The binder covers a largely helical patch on RhaR, an HTH-type transcriptional activator from Bacillota. This surface mixes exposed aromatic and aliphatic side chains with charged groups and stretches of loop. The binder is a 94-residue minibinder that meets it mainly through its second and fourth helices. All structures and effects here come from computer prediction rather than measurement, and real binding may differ.

Target sequence: MDNQILRYNSNPFSLAHTVTDSPNDIKTHIHNCYELFYYISGDLTYYIEGQAYKLSPNDMILTNSRELHRIVFNSKCRYERKYIHFKPEYISSFQTDDYNMLYYIENRKLGYFNRIPANDVLEYKINELWEQIEQTSLETSPESQIMRKAFFVQLLITINKIFSKYNHSLVDRHKYDHKIVAILDYINKNLDEKISLDLLQQTFFVNKFYLCHIFKMNTGFTVMEYITYKRIMRALELLTSGMTALDAAHAVGYGDYSTFYKAFKHITGVSPKQYYRK

Starting binder sequence: SKVTKEEGIRIASERSERIKEILASEEDLYYELEEAFNSLYDILAQVRRQNSNEDLLEVLREVFPGEDVEGVVTDEDLLIFLSNVFQRVADALN

The predicted pose of the binder on its target:
């Protein structure tokens, strides 16, 4: 049961502050938007592109529209978080030719450098900017709408500054099984090709049944589930860029449109035509 | 709810036969294979947790007759055991 402390919704920008008393695992959702996630409390593991994060209070997670993520709860204790969903067009009027405030959100290896630790969140006062964005969302005046965007732009610039610092340090303290990392890299580079458990067994010299289990334990996804979601996420990107549904299906490895249609609708909840008609 | 030894035998036998059916199929049922194998592992691990390792070994003897089960002590041992059993089934079908 979700209790919404705060909710603001618009097409290019929405935010929430939510408490869930007995959380169940969150199904993987694909959004054509970017997410800023602010962790307050709960007993969970946050999976992003097969990288597992154990979060501390005030940690932030950033995901772009190409990153698959899933939350798995380790216990049913109270889960409290904030999040912002936005599309790049929300802030496009503030972008300039020589500065991209979305640079570090868009230009990194998928599943790497997704976290801002609590110490940086607090040191750079991201929590205070977030509260100001929330306060401007309690009103509907033209002034509050302008101020919300201004505070959000400041938040994005601050995040860029923090990640610029991380670019000089190759520090992500999470340790992953080297073979799983290699398999994920292979999958992401070869989505348009047939990928099977037999192929992975032959390529990486692993027992495929053992792989089934360790892949899920390390990533939160089965191998084929991961491939399917990644193909659909890639297809969404291609549709947004103007590609037809048929061409997008072929570009992401479907030889049969009906198979693509079923997977697309299952994962996104809508048909490719409904999504594409923009 | 608790999974007894007898219930564990029934469920594990069904899931083992499903895996064998998938492996014998000419269709690419890898999604179903992953779910069936992980489900079989989970139920057997649950039998051990909710009863005893000796109860798990009795289930394994019944579901996988002729296999050497005495070395299965940990969750990792169980995973390796099941992985080797079904890899041999897969190899025999090729």
């Amino acid at each position: 049961m979700d209790n919404q402390i705060l909710r603001y919704n618009s097409n290019p920008f929405s935010l929430a502050h939510t408490v869930t008393d007995s959380p169940n695992d969150i199904k993987t959702h694909i959004h054509n938007c970017y997410e800023l996630f602010y962790y307050i409390s709960g007993d969970l593991t946050y999976y992003i592109e097969g990288q597992a994060y154990k979060l501390s209070p005030n940690d932030m997670i950033l995901t772009n529209s190409r990153e698959l993520h899933r939350i798995v709860f380790n216990s049913k204790c109270r889960y409290e978080r904030k999040y912002i969903h936005f599309k790049p067009e929300y802030i496009s009027s503030f972008q300039t030719d020589d500065y991209n405030m979305l640079y570090y959100i868009e230009n990194r290896k998928l599943g790497y450098f997704n976290r801002i630790p609590a110490n940086d969140v607090l040191e750079y006062k991201i929590n205070e900017l977030w509260e100001q964005i929330e306060q401007t969302s309690l009103e509907t005046s033209p002034e509050s709408q302008i101020m919300r965007k201004a505070f959000f732009v400041q938040l994005l610039i601050t995040i860029n500054k923090i990640f610029s610092k991380y670019n000089h340090s190759l520090v992500d303290r999470h340790k992953y099984d080297h073979k799983i990392v290699a398999i994920l890299d292979y999958i992401n580079k070869n989505l348009d090709e047939k990928i099977s458990l037999d192929l992975l067994q032959q390529t990486f010299f692993v027992n495929k049944f053992y792989l089934c289990h360790i892949f899920k334990m390390n990533t939160g996804f089965t191998v084929m589930e991961y491939i399917t979601y990644k193909r659909i996420m890639r297809a969404l990107e291609l549709l947004t860029s103007g590609m037809t549904a048929l061409d997008a299906a072929h570009a992401v490895g479907y030889g049969d449109y009906s198979t693509f249609y079923k997977a697309f609708k299952h994962i996104t909840g809508v048909s490719p035509k409904q999504y594409y008609r923009k | 709810s608790k999974v007894t030894k007898e219930e564990g035998i029934r469920i594990a036998s069904e899931r083992s036969e499903r895996i064998k059916e998938i492996l014998a199929s000419e269709e690419d049922l890898y999604y179903e294979l992953e779910e069936a194998f992980n489900s079989l592992y989970d139920i057997l691990a649950q039998v051990r947790r909710q009863n005893s390792n000796e109860d798990l070994l009795e289930v394994l003897r019944e579901v996988f007759p002729g296999e050497d089960v005495e070395g299965v002590v940990t969750d990792e041992d169980l995973l390796i055991f099941l992985s080797n059993v079904f890899q041999r089934v897969a190899d025999a079908l090729n």

Each variant is made from the running best and compared with it, beginning with the starting design. Mutations always belong to the binder.

What does Y30->M + F86->Y + Q87->W do, changing both of those helices?

Result: It is predicted to impair binding severely. Binder Y30 lies against target S196, L197 and M224 and hydrogen-bonds to D198, while binder F86 and Q87 touch target F209. Methionine lacks tyrosine's ring and hydroxyl, and the other two side chains grow. The variant has no reliable placement on the target, and the three effects cannot be separated.

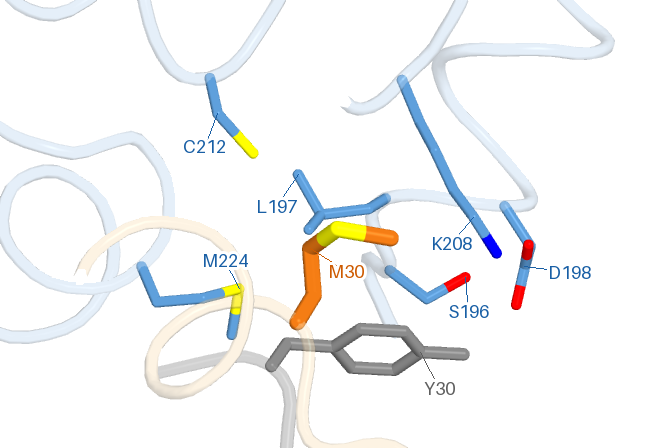
Y30->M, overlaid on the earlier pose near target S196, L197, D198 and M224, with the old side chain gray, the new one orange and target residues blue. In every panel, a dashed line is a polar contact in that particular model; some don't hold up in repeat predictions, and the text doesn't count them.

How does Y31->N + E35->N + Y41->F, all in helix 2, fare?

Result: This variant is predicted to improve binding and becomes the running best. Binder Y31 rests on target M224 and E225, whereas N31 keeps M224 and hydrogen-bonds to T222. Binder N35 grazes T222, where E35 has no lasting contact. F41 meets target H213 as tyrosine does, so that contact needs no hydroxyl. The new hydrogen bond may help, but no mutation is tested alone.

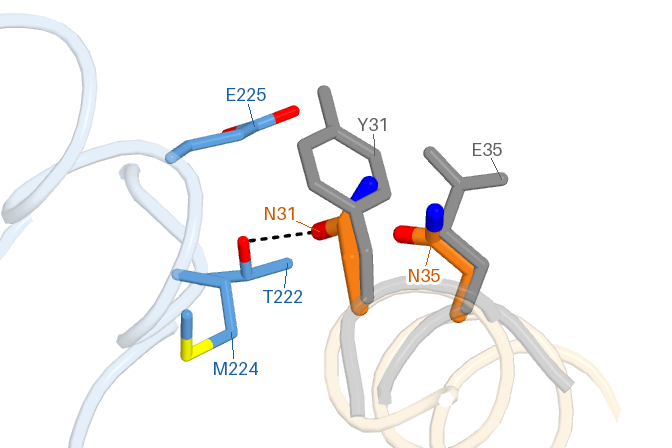
Y31->N and E35->N beside target T222, M224 and E225.

What about Y30->V + N31->K + N38->F, along the same helix?

Result: Binding is predicted to be greatly impaired, and no dependable complex emerges. Valine is too short to reproduce the broad contact of binder Y30 and cannot bond to target D198. The mutations also replace binder N31, which bonds to target T222, and N38, which bonds to H213 and the C212 backbone. Any of these losses could matter.

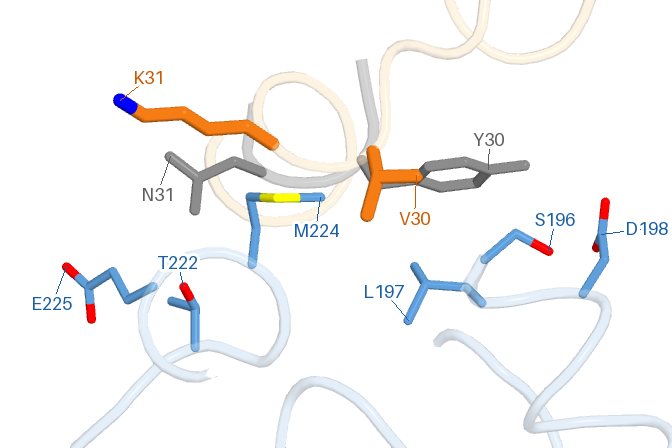
Y30->V and N31->K near target L197, D198, T222 and M224.

Where does E34->N + F86->L + A90->L lead?

Result: A large impairment of binding is predicted. Binder E34 nestles among target L197, C212, T222 and V223 and hydrogen-bonds to the backbone of V223 and M224. A carboxylate suits backbone NH groups, and the shorter, neutral asparagine may not reach them. The two leucines also reshape the cover over target F209. With the binder's position now uncertain, the cause stays open.

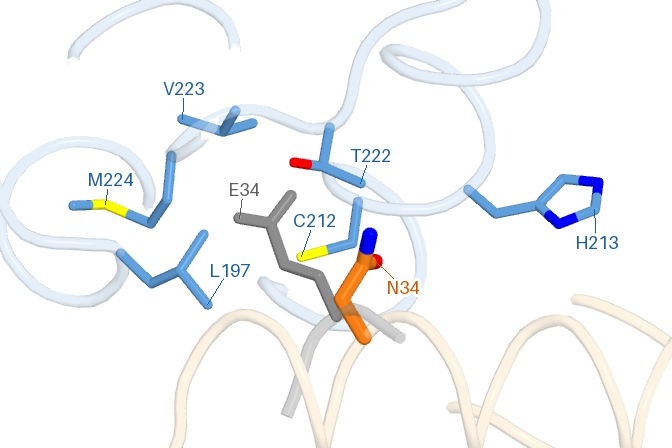
E34->N among target L197, C212, T222, V223 and M224.

What follows from N31->G + N51->V + S83->V, in helix 2, a loop and helix 4?

Result: The combination is predicted to improve binding, and all three mutations are carried forward. Binder S83 hydrogen-bonds to target N207 and the Y210 backbone, while V83 instead sits against N207, F209 and Y210. Binder G31 gives up the T222 bond and only brushes M224, and position 51 stays off the interface.

Elsewhere, binder Q87 gains a hydrogen bond to target N207, N38 loses its bond to H213, and E76 lets go of Y210. Valine's nonpolar fit beside two aromatic rings may outweigh the lost bonds, though its share is not isolated.

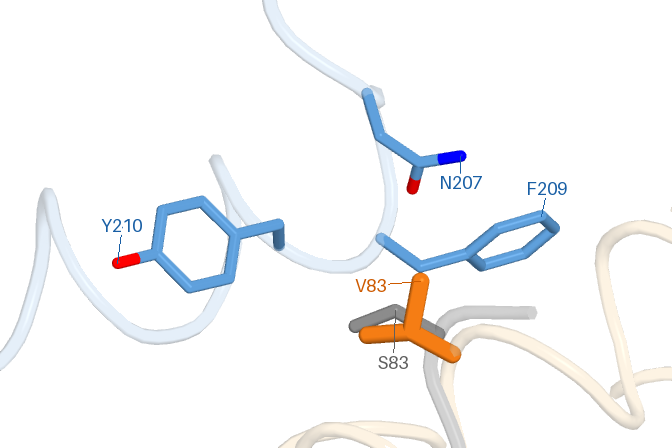
S83->V beside target N207, F209 and Y210.

What is the effect of F37->G alone, in helix 2?

Result: It is predicted to impair binding drastically. Binder F37 presses against target F209, and without its ring the binder finds no convincing position. Glycine probably leaves a hole in the nonpolar cluster around F209, and its flexibility may also weaken the helix.

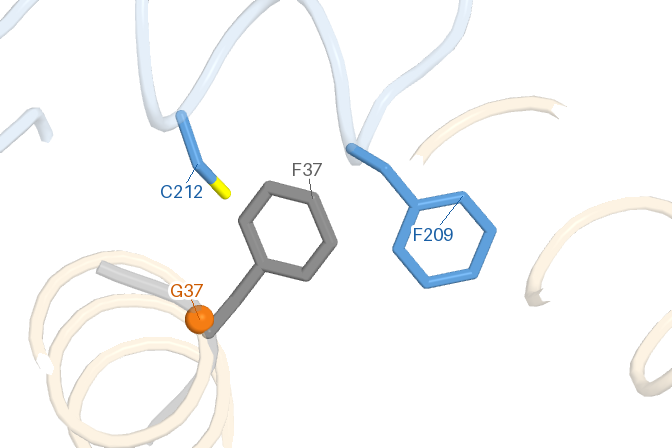
F37->G near target F209 and C212.

How does helix 4 respond to Q87->E?

Result: Predicted binding is essentially unchanged, so the running best keeps glutamine. Binder E87 hydrogen-bonds to target N207 just as Q87 does, and binder Y30 adds a contact with V223. The two side chains share a shape and can both accept a hydrogen bond, which may explain why the charge matters little.

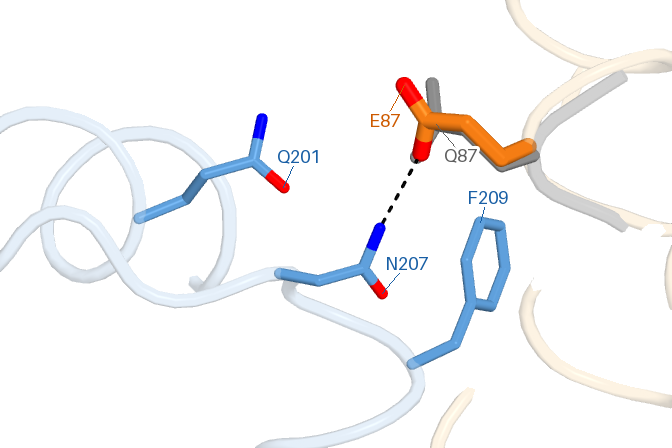
Q87->E near target Q201, N207 and F209.

What happens with G31->K?

Result: Lysine is predicted to impair binding, and glycine stays. Binder K31 lies against target M224, which G31 hardly reaches, so more contact is not automatically better. Confining a long, flexible side chain may carry a cost, but the contacts do not explain the decline.

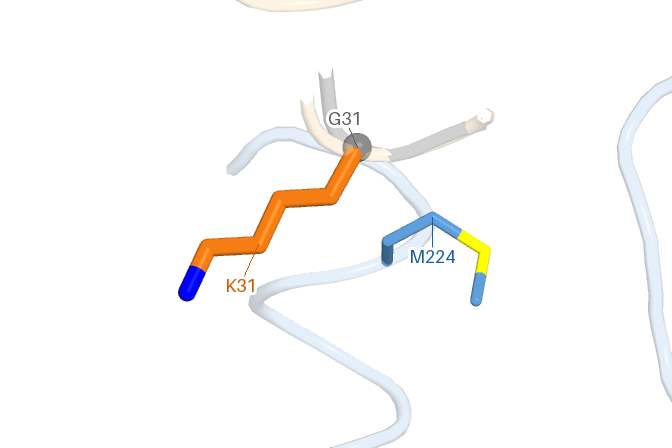
G31->K beside target M224.

And E34->P, within helix 2?

Result: Here binding is predicted to be heavily impaired. Binder P34 still touches target L197, C212 and T222, but loses V223 and both hydrogen bonds to the target backbone. Binder Y30 also slips off S196 and L197, while L33 picks up L197. The missing bonds are a plausible cause, although proline's tendency to distort helices may contribute.

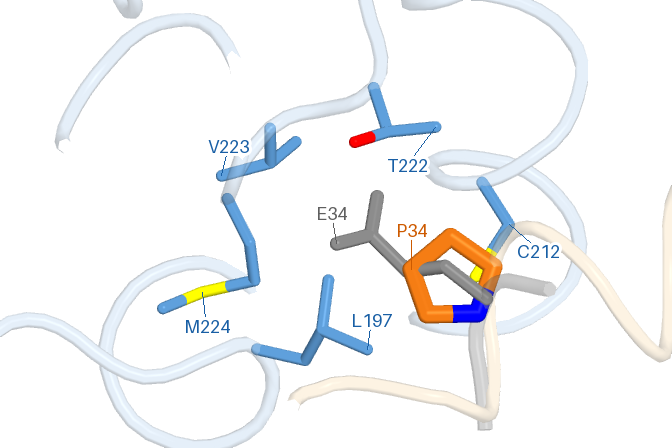
E34->P among target L197, C212, T222, V223 and M224.

What comes of F37->V + F86->V + Q87->Y?

Result: The set is predicted to impair binding sharply, leaving no trustworthy pose. Binder F37 and F86 both contact target F209, and two small valines probably cannot fill the space of two rings. Tyrosine also replaces binder Q87, the hydrogen-bond partner of target N207. The outcome agrees with F37->G, without singling out one mutation.

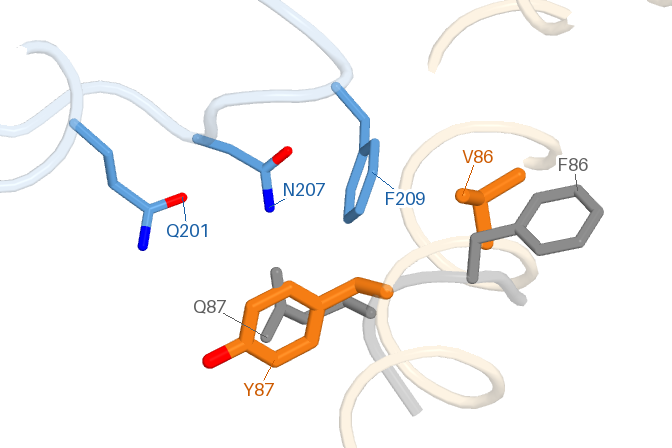
Q87->Y and F86->V near target Q201, N207 and F209.

How does E34->I + F86->I + Q87->K compare?

Result: A major impairment of binding is predicted, with no well-defined complex. Isoleucine at binder position 34 cannot hydrogen-bond to the backbone of target V223 and M224. The other mutations remove a ring beside target F209 and put a positive charge by N207. All three could contribute.

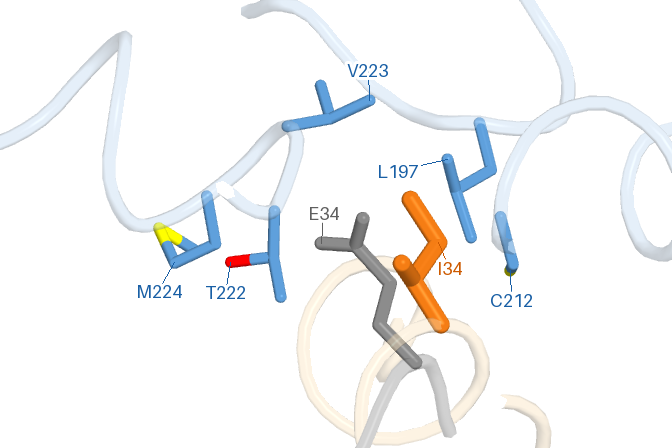
E34->I, overlaid on the earlier pose among target L197, C212, T222, V223 and M224.

What does F86->K do by itself?

Result: It is predicted to impair binding. Binder K86 still reaches target F209, as a lysine's hydrocarbon stem can, but is probably a poorer partner than a flat ring. The effect spreads to helix 2, where binder F37 gains target C212 and Y30 loses S196 and L197, suggesting that the binder sits a little differently.

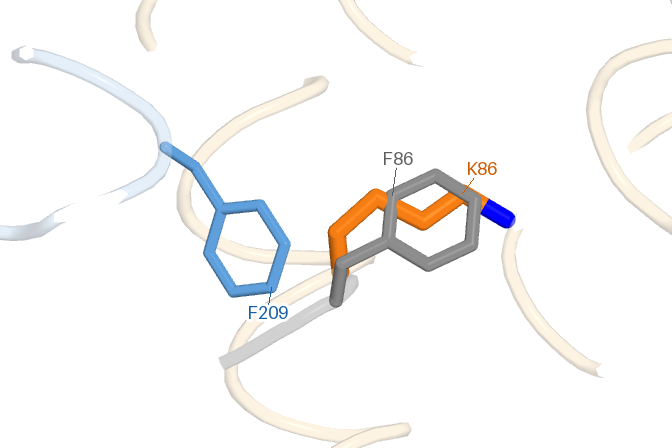
F86->K beside target F209.

What should we expect from E34->R + V83->I + Q87->Y?

Result: Binding is predicted to be strongly impaired, and the binder cannot be placed reliably. Arginine at binder position 34 offers hydrogen-bond donors where the target backbone at V223 and M224 appears to need an acceptor. The larger I83 and Y87 may also crowd the region around target N207 and F209, so the charge reversal is only one candidate.

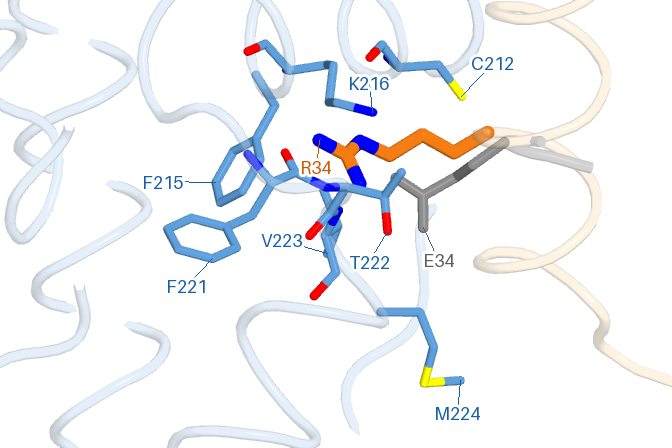
E34->R, overlaid on the earlier pose near target C212, K216, T222, V223 and M224.

How about N38->L + V83->S + Q87->M?

Result: Predicted binding stays about level, and none of these mutations is kept. Binder L38 trades a hydrogen bond to the target C212 backbone for contact with C212, H213 and K216. Binder M87 likewise trades its N207 bond for contact with Q201, N207 and F209. S83 restores bonds to N207 and the Y210 backbone, binder E76 bonds to Y210 again, and A90 leaves F209. Gains and losses may cancel, or these positions may simply be tolerant.

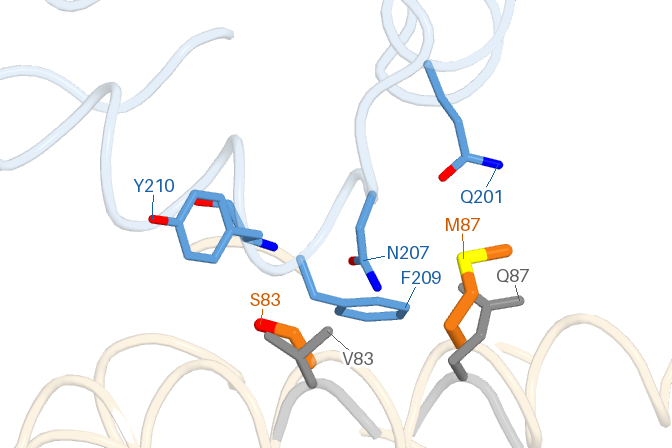
V83->S and Q87->M near target Q201, N207, F209 and Y210.

What does A90->E bring to helix 4?

Result: Glutamate is predicted to improve binding and joins the running best. Binder A90 touches target F209, whereas E90 forms a salt bridge with K208. It also comes close to the negatively charged target D198, but the attraction apparently outweighs that repulsion. Binder Y30 gains a hydrogen bond to the target I195 backbone, which may help too.

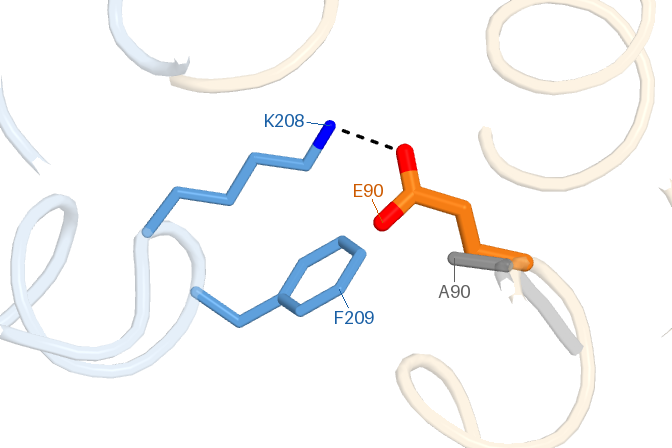
A90->E beside target K208 and F209.

What is the outcome of G31->F + E34->L + Q87->Y?

Result: These mutations are predicted to impair binding profoundly, with no credible docked arrangement. Leucine removes the carboxylate through which binder E34 bonds to the target backbone. Rings also arrive at binder position 31, beside target M224, and at 87, beside N207 and F209. The damage fits the other E34 variants, though Y87 also appears only in poorly faring combinations.

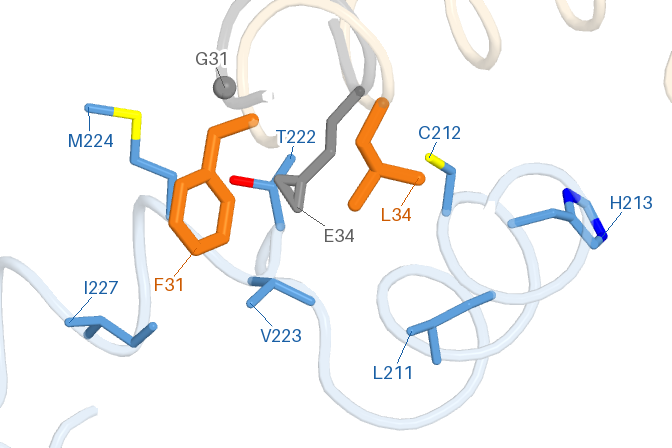
E34->L and G31->F, overlaid on the earlier pose near target C212, T222, V223 and M224.

And what of L33->F + L79->Y + E90->D?

Result: The variant is predicted to impair binding greatly, and its position on the target is unresolved. Binder L33 contacts target F209, and L79 lies against Y210 and H213, so larger rings may overfill both sites. Aspartate keeps the charge of binder E90 but has less reach toward target K208. Their separate effects are unknown.

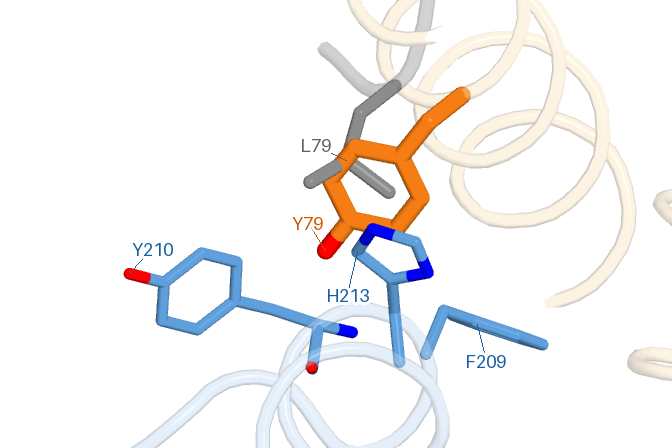
L79->Y near target F209, Y210 and H213.

The best design overall carries Y31->G + E35->N + Y41->F + N51->V + S83->V + A90->E. It is predicted to improve binding greatly over the start, with a confidently modelled interface.

Final binder sequence: SKVTKEEGIRIASERSERIKEILASEEDLYGELENAFNSLFDILAQVRRQVSNEDLLEVLREVFPGEDVEGVVTDEDLLIFLVNVFQRVEDALN

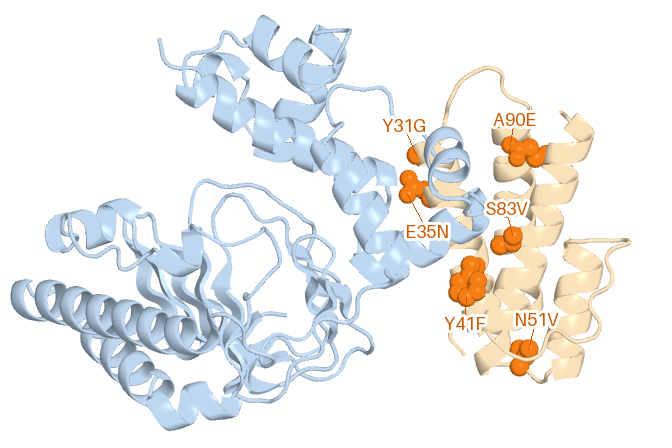
The final complex, with the target pale blue, the binder pale orange and side chains that differ from the start as orange spheres.

So what does this target want? The predictions favor a nonpolar cluster around target F209, with rings at binder positions 37 and 86, supported by L23, L33 and V83. They favor glutamate at binder position 34, bonding to the backbone of target V223 and M224, and at 90, pairing with K208. Binder Y30 covers the target around L197, F41 meets H213, and L79 meets Y210 and H213, though these are changed only in combinations.

Binder positions 38, 83 and 87 appear to admit some polar and some aliphatic side chains, and glycine is preferred to lysine at 31. The predictions argue against replacing E34 or removing the rings of F37 and F86, and, less conclusively, against shrinking Y30 or putting a bulky aromatic at 87.